User: The target is thioredoxin: MIKVMSPSALEEQTKERALVVFSAPAWCAPCRALKPHVEALSNEVDYPVVDVDIDEAEAIRVMYDVMSVPRIYEFVNGEPVRELKGRTILALRTELAAE

The starting antibody Fv is: VH: DVQLQESGPSLVKPSQTLSLTCSVTGDSIRNKQWSWIRKFPGNRLEYMGYVNADGSTKYNPSLKSRISITRDTSKNQYYLDLNSVTTEDTATYYCANRRLYYWGQGTLVTVSA VL: DIVLTQSPATLSVTPGNSVSLSCRASQSLSDAFHWYQQKSHESPRLLIKYISERISGIPSRFSGSGSGTDFTLSINSVETEDFGMYFCQQFMSKNKTFGGGTKLEIK

Structure prediction before any mutation:
């Protein structure tokens, strides 16, 4: 996965299709449980899977009004187009295929 | 290319609701976020808010319960409603995408008795 | 709200000379900062995104710089088409705000 901490870095990685994972690994146990799944997904897709730690990236957190973690969004052309609800690689593959 | 066009009345009476339409061509509004901005006499710009792809909204706190931003994906349009207007709401109103990269031409709305 | 203070309010310049426009934020920003140009009878146009990234089609005579609370738009060798209003904008906070603008006019 690709870690980003600024709005400009996020736009660069989401110019085309990308997945953006909002997490807080220091205190969010569900985020830590999700990480192996999104890491594995990042190795099988041909677009970026971006890691945003909301404790390190306040501008991004505010920009997208992230009130809870984990959150997973599909981005196209720098804009979030849908939120993904899957928390395993199988569930995420199924949601991505339905696009 | 994406184009945005504002439409609606140019004159609104105090205490009424200001209602504007933004028509989007060259792209679908579905799955994207769309904003309203206004420019007061004296060149002050104010961000009013946006509507998300899922229909949820985020508003400037100064406009709180007076503002509503909605959309109709079948018409490829989104809307501004501003309730209980006063003369202080006289401004040029712009529609734009969420990142403010693309703006409409603007429409002047005068609030006057 | 984050207040952006632009200075000067009006800047008179002879074409061919260079100018700098200032924007100061009431608190530190990440790169969540843009510059807009608005010519007479036109809508605002995004000029520079993320402090220093010029938008495609914007002439190289425009450049942005700064960090923290202090940001600058520079125009090398001003051309007659450059006259108009310039606004800075922040999106670090929930409530996006703009500066009061700098009017660039012919001397």
């Amino acid at each position: 996965m690709i870690k980003v901490m600024s709005p400009s870095a996020l736009e660069e990685q989401t110019k085309e299709r990308a997945l953006v994972v909002f997490s807080a690994p220091a205190w969010c146990a569900p985020c830590r449980a999700l990480k192996p799944h999104v890491e594995a997904l990042s190795n099988e897709v041909d677009y970026p899977v971006v890691d945003v730690d909301i404790d390190e990236a306040e501008a991004i957190r505010v920009m997208y009004d992230v009130m809870s973690v984990p959150r997973i969004y599909e981005f196209v052309n720098g804009e979030p187009v849908r939120e993904l609800k899957g928390r395993t690689i199988l569930a995420l593959r199924t949601e991505l295929a339905a696009e | 290319d994406v184009q945005l066009q504002e439409s609606g009345p140019s004159l609104v009476k105090p205490s009424q609701t200001l209602s504007l339409t933004c028509s989007v061509t060259g792209d679908s509004i579905r799955n994207k976020q769309w904003s309203w901005i206004r420019k007061f006499p004296g060149n002050r710009l104010e961000y009013m808010g946006y509507v998300n792809a899922d229909g949820s909204t985020k508003y400037n706190p100064s406009l709180k319960s007076r503002i509503s931003i909605t959309r109709d994906t079948s018409k490829n349009q989104y809307y501004l409603d501003l309730n209980s207007v006063t003369t202080e709401d006289t401004a040029t109103y712009y529609c734009a995408n969420r990142r403010l990269y693309y703006w409409g031409q603007g429409t002047l709305v005068t609030v006057s008795a | 709200d984050i207040v952006l203070t632009q200075s000067p309010a009006t800047l008179s310049v002879t074409p061919g000379n260079s100018v700098s426009l200032s924007c100061r934020a009431s608190q530190s920003l990440s790169d969540a900062f843009h510059w807009y140009q608005q010519k007479s009878h036109e809508s605002p146009r995004l000029l520079i995104k993320y402090i220093s990234e010029r938008i495609s089609g914007i002439p190289s005579r425009f450049s942005g710089s700064g960090s923290g609370t202090d940001f600058t738009l520079s125009i090398n060798s001003v051309e007659t088409e450059d006259f108009g209003m310039y606004f800075c904008q922040q999106f670090m906070s929930k409530n996006k705000t703009f500066g009061g603008g700098t009017k660039l006019e012919i001397k």

Reply: All structures and effects here are computational, so a prediction, not an assay, decides each outcome.

User: Numbering each chain sequentially, with H: for heavy, L: for light and no prefix for the target, is predicted binding preserved, improved or reduced following H:A53V?

Reply: Reduced. H:Ala53 in CDR-H2 only grazes Val81, and with valine the complex can no longer be placed reliably. Branching near the backbone may fit poorly, but the contacts cannot confirm that. The starting design remains the running best.

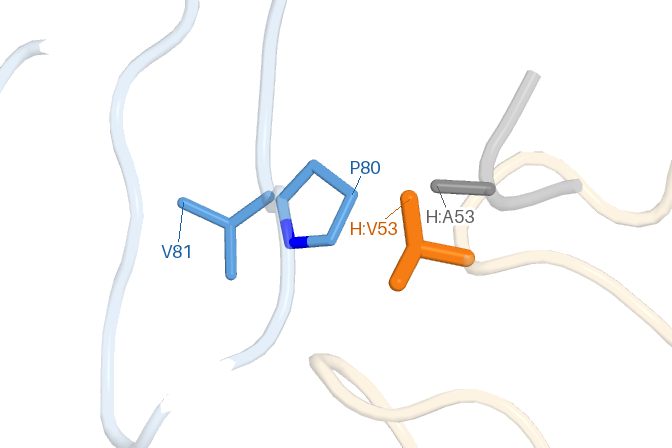
H:A53V beside Pro80 and Val81, with the old side chain gray, the new one orange and target residues blue. The close-ups each come from a single predicted structure, whose polar contacts are dashed; the text counts only contacts that most of the models share.

User: Does L:Y50L leave predicted binding intact?

Reply: No, it impairs it. L:Tyr50 in CDR-L2 lies against Pro7, Ser8 and Glu11 and hydrogen-bonds to Glu11. The mutant's binding position is uncertain, plausibly because leucine offers neither the broad ring nor the hydroxyl.

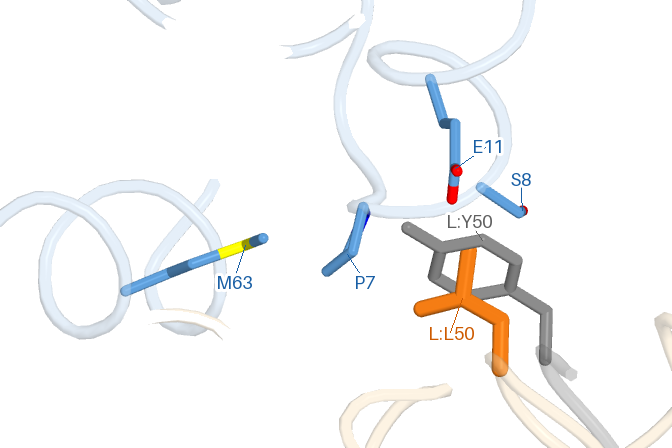
L:Y50L near Pro7, Ser8, Glu11 and Met63.

User: What is the expected effect of H:R98K together with L:F91K?

Reply: They are expected to diminish binding. H:Arg98 in CDR-H3 hydrogen-bonds to the Met63 backbone and touches Met63 and Tyr64, while L:Phe91 in CDR-L3 rests against Pro7 and Met63. No dependable complex emerges with the lysines. A charge may suit that nonpolar patch poorly, but either replacement could be responsible.

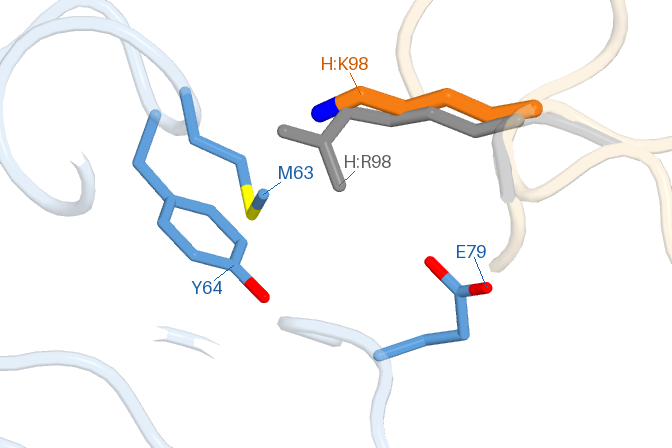
H:R98K near Met63, Tyr64 and Glu79.

User: Hypothetically, would L:K49R make binding worse or better?

Reply: Worse, as modelled. The framework residue L:Lys49 forms a salt bridge with Glu11. Arginine keeps the charge, yet the docking becomes uncertain, so its bulkier tip may not fit among the residues surrounding Glu11.

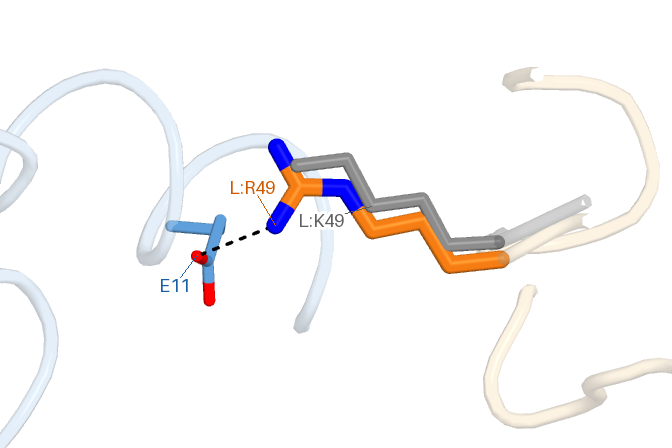
L:K49R beside Glu11.

User: Is predicted binding preserved, improved or reduced following H:Y101H?

Reply: Reduced. H:Tyr101 in CDR-H3 leans on Glu11 and hydrogen-bonds to it. Histidine leaves the complex poorly defined, perhaps because it cannot reach as far as the tyrosine hydroxyl.

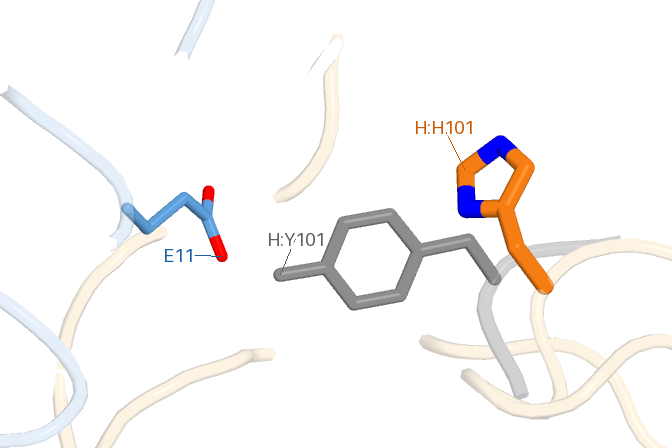
H:Y101H beside Glu11.

User: Do H:A53Y and L:M92I together leave predicted binding intact?

Reply: Yes, and they improve it, making this mutant the running best. H:Tyr53 spreads across Pro80, Val81 and Arg82, a strand that alanine only brushed. In CDR-L3, L:Ile92 keeps methionine's contact with Ala59 but drops Glu58. H:Arg98 also trades its Tyr64 contact for a salt bridge with Glu79. The ring's wider coverage is a plausible cause, though neither replacement is tested alone.

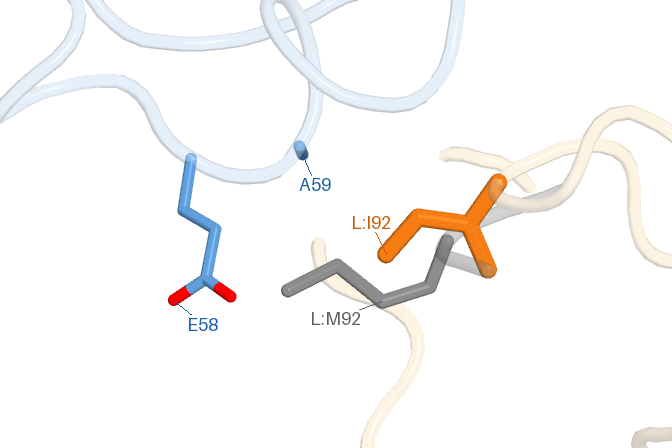
L:M92I near Glu58 and Ala59.

User: What effect is H:Y101N expected to have on that running best?

Reply: It is expected to diminish binding. Asparagine loses tyrosine's hold on Glu11 and finds no lasting partner, while H:Gln33 loses a hydrogen bond to the Pro80 backbone. As with histidine, a polar side chain seems insufficient without the reach.

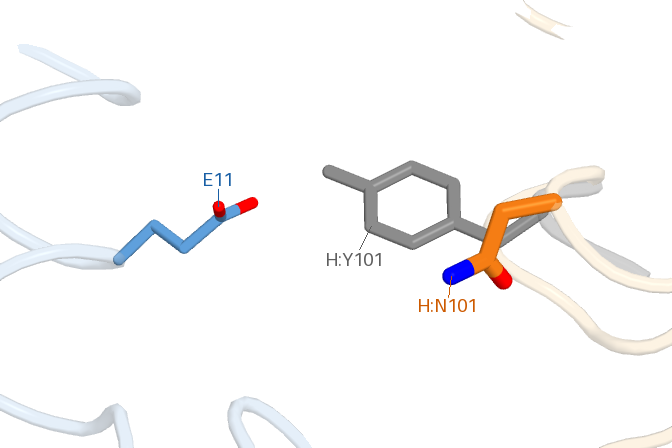
H:Y101N beside Glu11.

User: Would H:Y53D with H:R99Q make binding worse or better?

Reply: Worse, by prediction. Aspartate gives up the ring's contacts with Pro80, Val81 and Arg82. In CDR-H3, H:Arg99 forms salt bridges with Glu11 and Glu79 and bonds to the Gly78 backbone, whereas neutral glutamine merely skims Asn77, Gly78 and Glu79. The H:Gln33 bond to Pro80 also disappears. Lost packing and lost charge could both contribute.

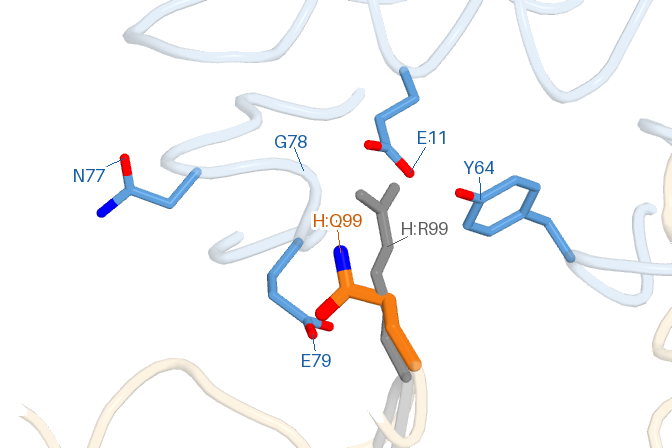
H:R99Q near Glu11, Asn77, Gly78 and Glu79.

User: Is predicted binding preserved, improved or reduced following H:R99K?

Reply: Improved, and this becomes the running best. Lysine retains the Glu11 salt bridge and the Gly78 backbone bond, and still touches Glu79 without a salt bridge to it. L:Ala32 gains contact with Pro7. Keeping the positive charge probably helps, but the contacts do not clearly explain the gain.

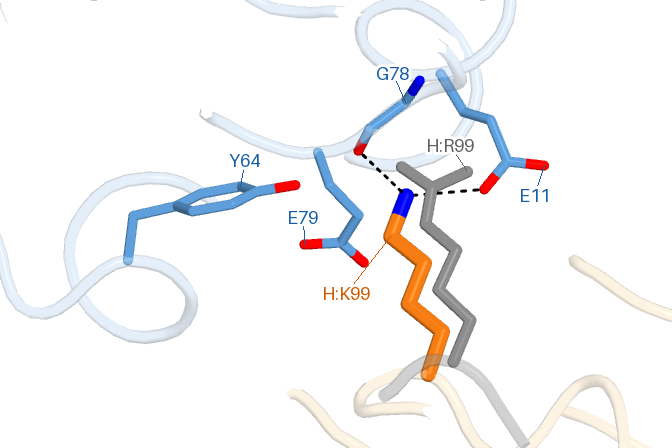
H:R99K near Glu11, Gly78 and Glu79.

User: Does H:Q33N leave predicted binding intact?

Reply: No, it impairs it. H:Gln33 in CDR-H1 lies along Glu79 and hydrogen-bonds to the Pro80 backbone. Asparagine, one carbon shorter, bonds to Glu79 instead, which apparently does not make up for losing the backbone link.

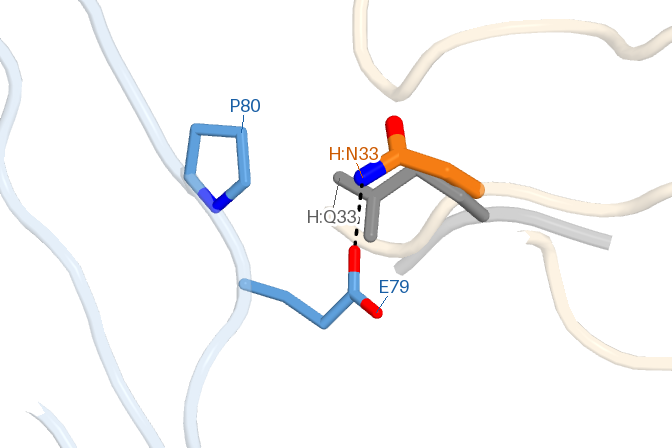
H:Q33N beside Glu79 and Pro80.

User: What is the expected effect of L:F91P?

Reply: It is expected to enhance binding, so the running best takes it on. Proline touches Met63 more lightly than phenylalanine does, but neighbouring L:Ile92 gains contact with Val62. Proline restricts the backbone and may hold CDR-L3 in a shape that suits this helix.

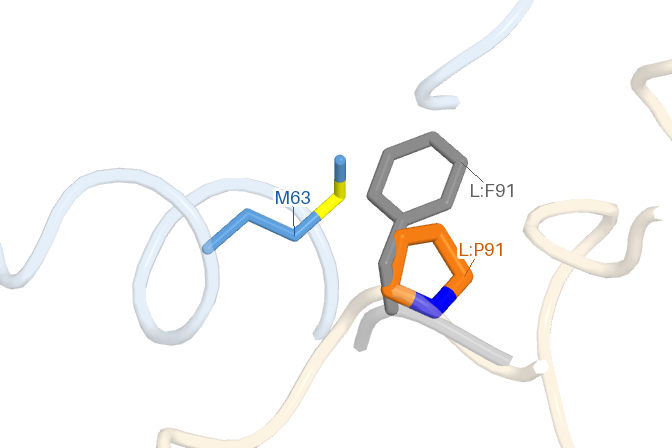
L:F91P beside Met63.

User: Would the reverse replacement H:K99R now make binding worse or better?

Reply: Neither, as computed, so lysine stays. Arginine keeps the Glu11 salt bridge, adds one with Glu79, and bonds to the backbone of Asn77 instead of Gly78. With L:Pro91 present, either positive residue seems to serve, so lysine's earlier advantage may depend on context.

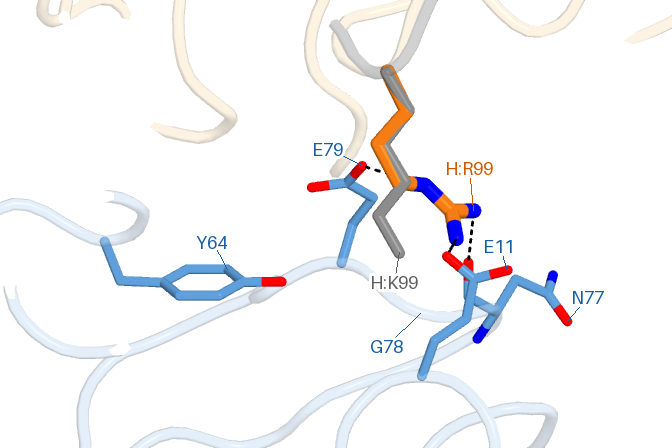
H:K99R near Glu11, Asn77, Gly78 and Glu79.

User: Is predicted binding preserved, improved or reduced following L:I92E?

Reply: Preserved, and the running best keeps isoleucine. L:Ile92 covers Ala59, Val62 and Met63, while glutamate meets only Ala59. However, H:Arg98 gains a Met63 backbone bond and contact with Tyr64, and H:Lys99 bonds to Tyr64. These gains may offset the lost packing.

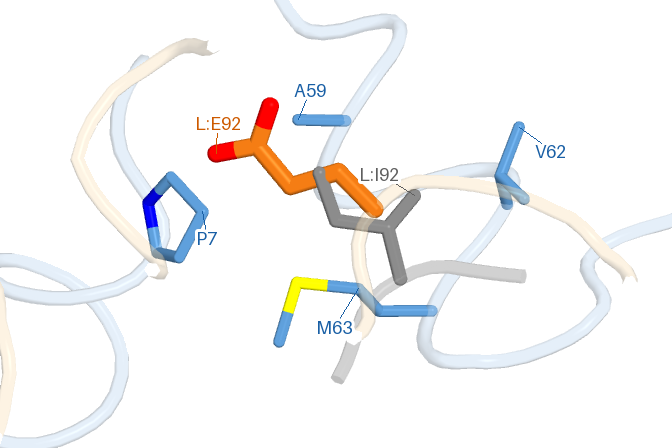
L:I92E near Ala59, Val62 and Met63.

User: Does H:K99Y leave predicted binding intact?

Reply: No, it impairs it. Tyrosine keeps the Gly78 backbone bond and adds a hydrogen bond to Tyr64, but cannot form lysine's salt bridge with Glu11. H:Gln33 shifts its contacts, and H:Arg98 swaps its Glu79 salt bridge for a Met63 backbone bond. Hydrogen bonds seem a poor substitute for charge between these glutamates.

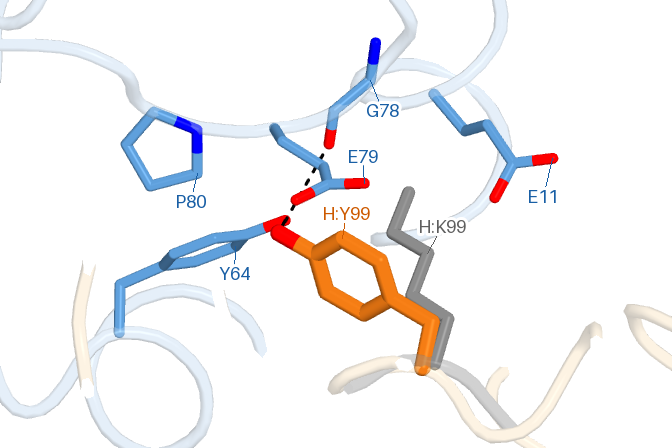
H:K99Y near Glu11, Tyr64, Gly78 and Glu79.

User: What is the expected effect of L:D31R?

Reply: It is expected to diminish binding sharply. L:Asp31 in CDR-L1 hydrogen-bonds to Ser6 and to both the side chain and backbone of Ser8. Arginine only brushes Ser8, and L:Ala32 leaves Pro7, although H:Arg98 gains the Met63 backbone bond. A short carboxylate can accept bonds from hydroxyls and amides at the start of a helix, which a long, positive donor cannot.

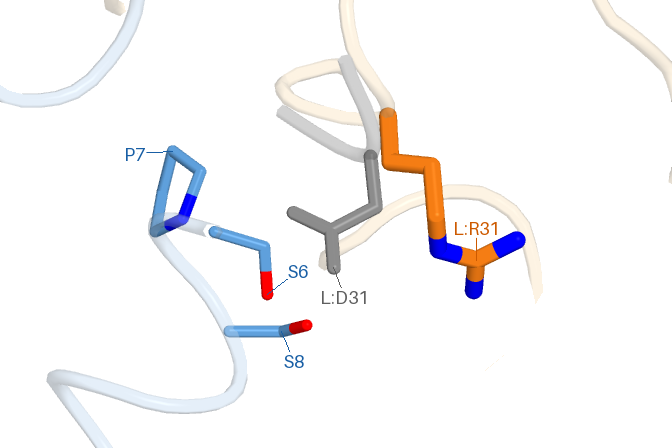
L:D31R near Ser6, Pro7 and Ser8.

User: Hypothetically, would L:K94V make binding worse or better?

Reply: Better, as modelled, and it joins the running best. In this design neither lysine nor valine at this CDR-L3 position holds a consistent target contact. H:Arg98 gains the Met63 backbone bond, but so it does in mutants that fare worse. The effect is probably indirect, and the contacts leave it unexplained.

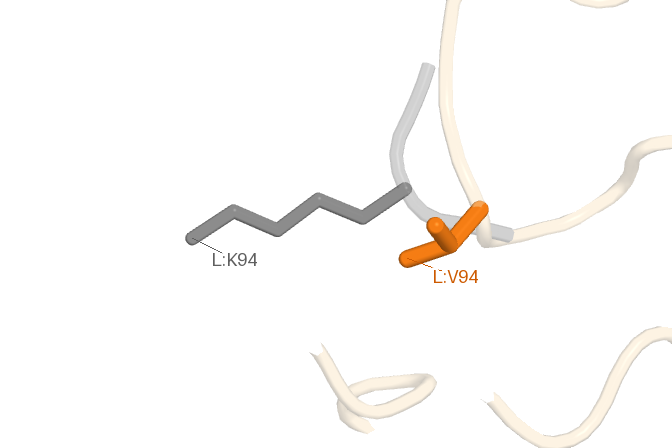
L:K94V, with no target residue close enough to be drawn.

User: Is predicted binding preserved, improved or reduced following H:Q33K?

Reply: Greatly reduced. Lysine rests against Pro80 but loses glutamine's backbone bond there and its contact with Glu79. It forms no salt bridge despite the nearby acid. Together with the asparagine result, this suggests the site needs an amide at just the right distance.

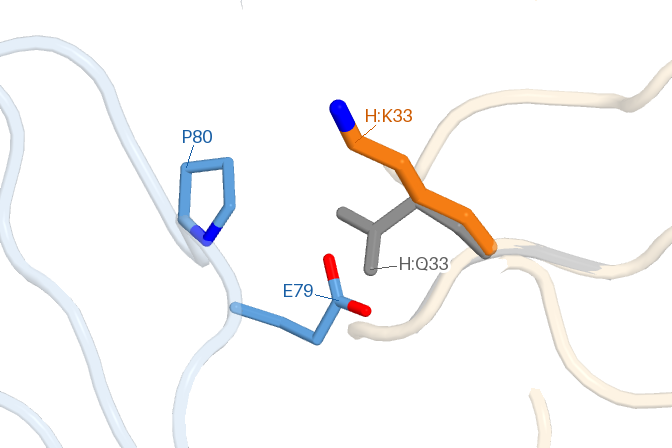
H:Q33K beside Glu79 and Pro80.

User: Do L:D31L and L:I92V together leave predicted binding intact?

Reply: No, they impair it severely. Leucine touches Pro7 but makes none of aspartate's bonds to the serines, and valine keeps only Val62 of isoleucine's partners. H:Gln33 loses Glu79 and Pro80, and L:Ala32 moves from Pro7 to Met63. L:Tyr50 now reaches Met63 and L:Glu53 bonds to Ser8, without rescuing the mutant. Earlier single replacements make losing L:Asp31 the likelier cause, though this pair cannot establish that.

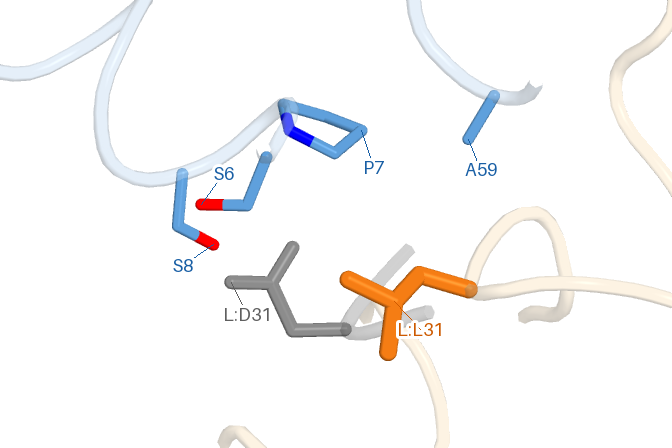
L:D31L near Ser6, Pro7, Ser8 and Ala59.

User: Which design is best overall?

Reply: The one carrying H:A53Y, H:R99K, L:F91P, L:M92I and L:K94V. It has a confidently modelled interface and is predicted to bind far better than the start.

Its sequence is: VH: DVQLQESGPSLVKPSQTLSLTCSVTGDSIRNKQWSWIRKFPGNRLEYMGYVNYDGSTKYNPSLKSRISITRDTSKNQYYLDLNSVTTEDTATYYCANRKLYYWGQGTLVTVSA VL: DIVLTQSPATLSVTPGNSVSLSCRASQSLSDAFHWYQQKSHESPRLLIKYISERISGIPSRFSGSGSGTDFTLSINSVETEDFGMYFCQQPISVNKTFGGGTKLEIK

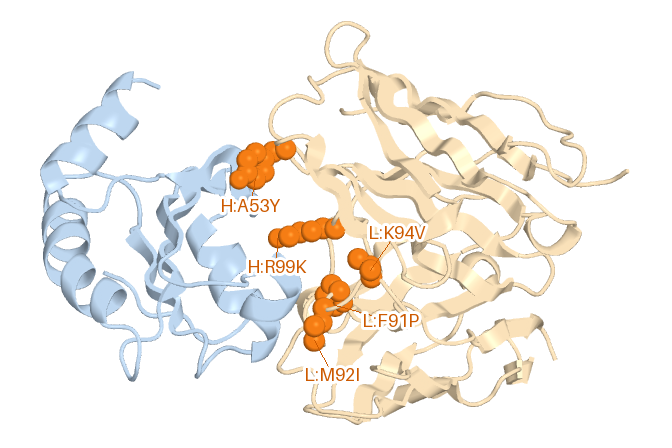
The final complex, with the target pale blue, the binder pale orange and side chains that differ from the start as orange spheres.

User: What does this target want from a binder?

Reply: Around the helix bearing Pro7, Ser8 and Glu11, the predictions favor precise polar partners: L:Asp31 for Ser6 and Ser8, and L:Tyr50, H:Tyr101 and L:Lys49 for Glu11. They also favor lysine or arginine at H:99, between Glu11 and Glu79.

Along the strand from Glu79 to Arg82, they favor H:Gln33 for its backbone bond and the broad ring of H:Tyr53, although that ring arrives in a paired replacement. H:Arg98 links Glu79 to the Met63 backbone, and H:Lys58 pairs with Asp65, though its importance is untested. Facing Ala59, Val62 and Met63, they favor L:Pro91 beside L:Ile92, with glutamate tolerated at L:92 and valine preferred to lysine at L:94.

The predictions argue most strongly against replacing L:Asp31 or putting lysine at H:33. They also disfavor shortening H:Gln33 or either Glu11-binding tyrosine, removing the charge at H:99, valine at H:53 and arginine at L:49.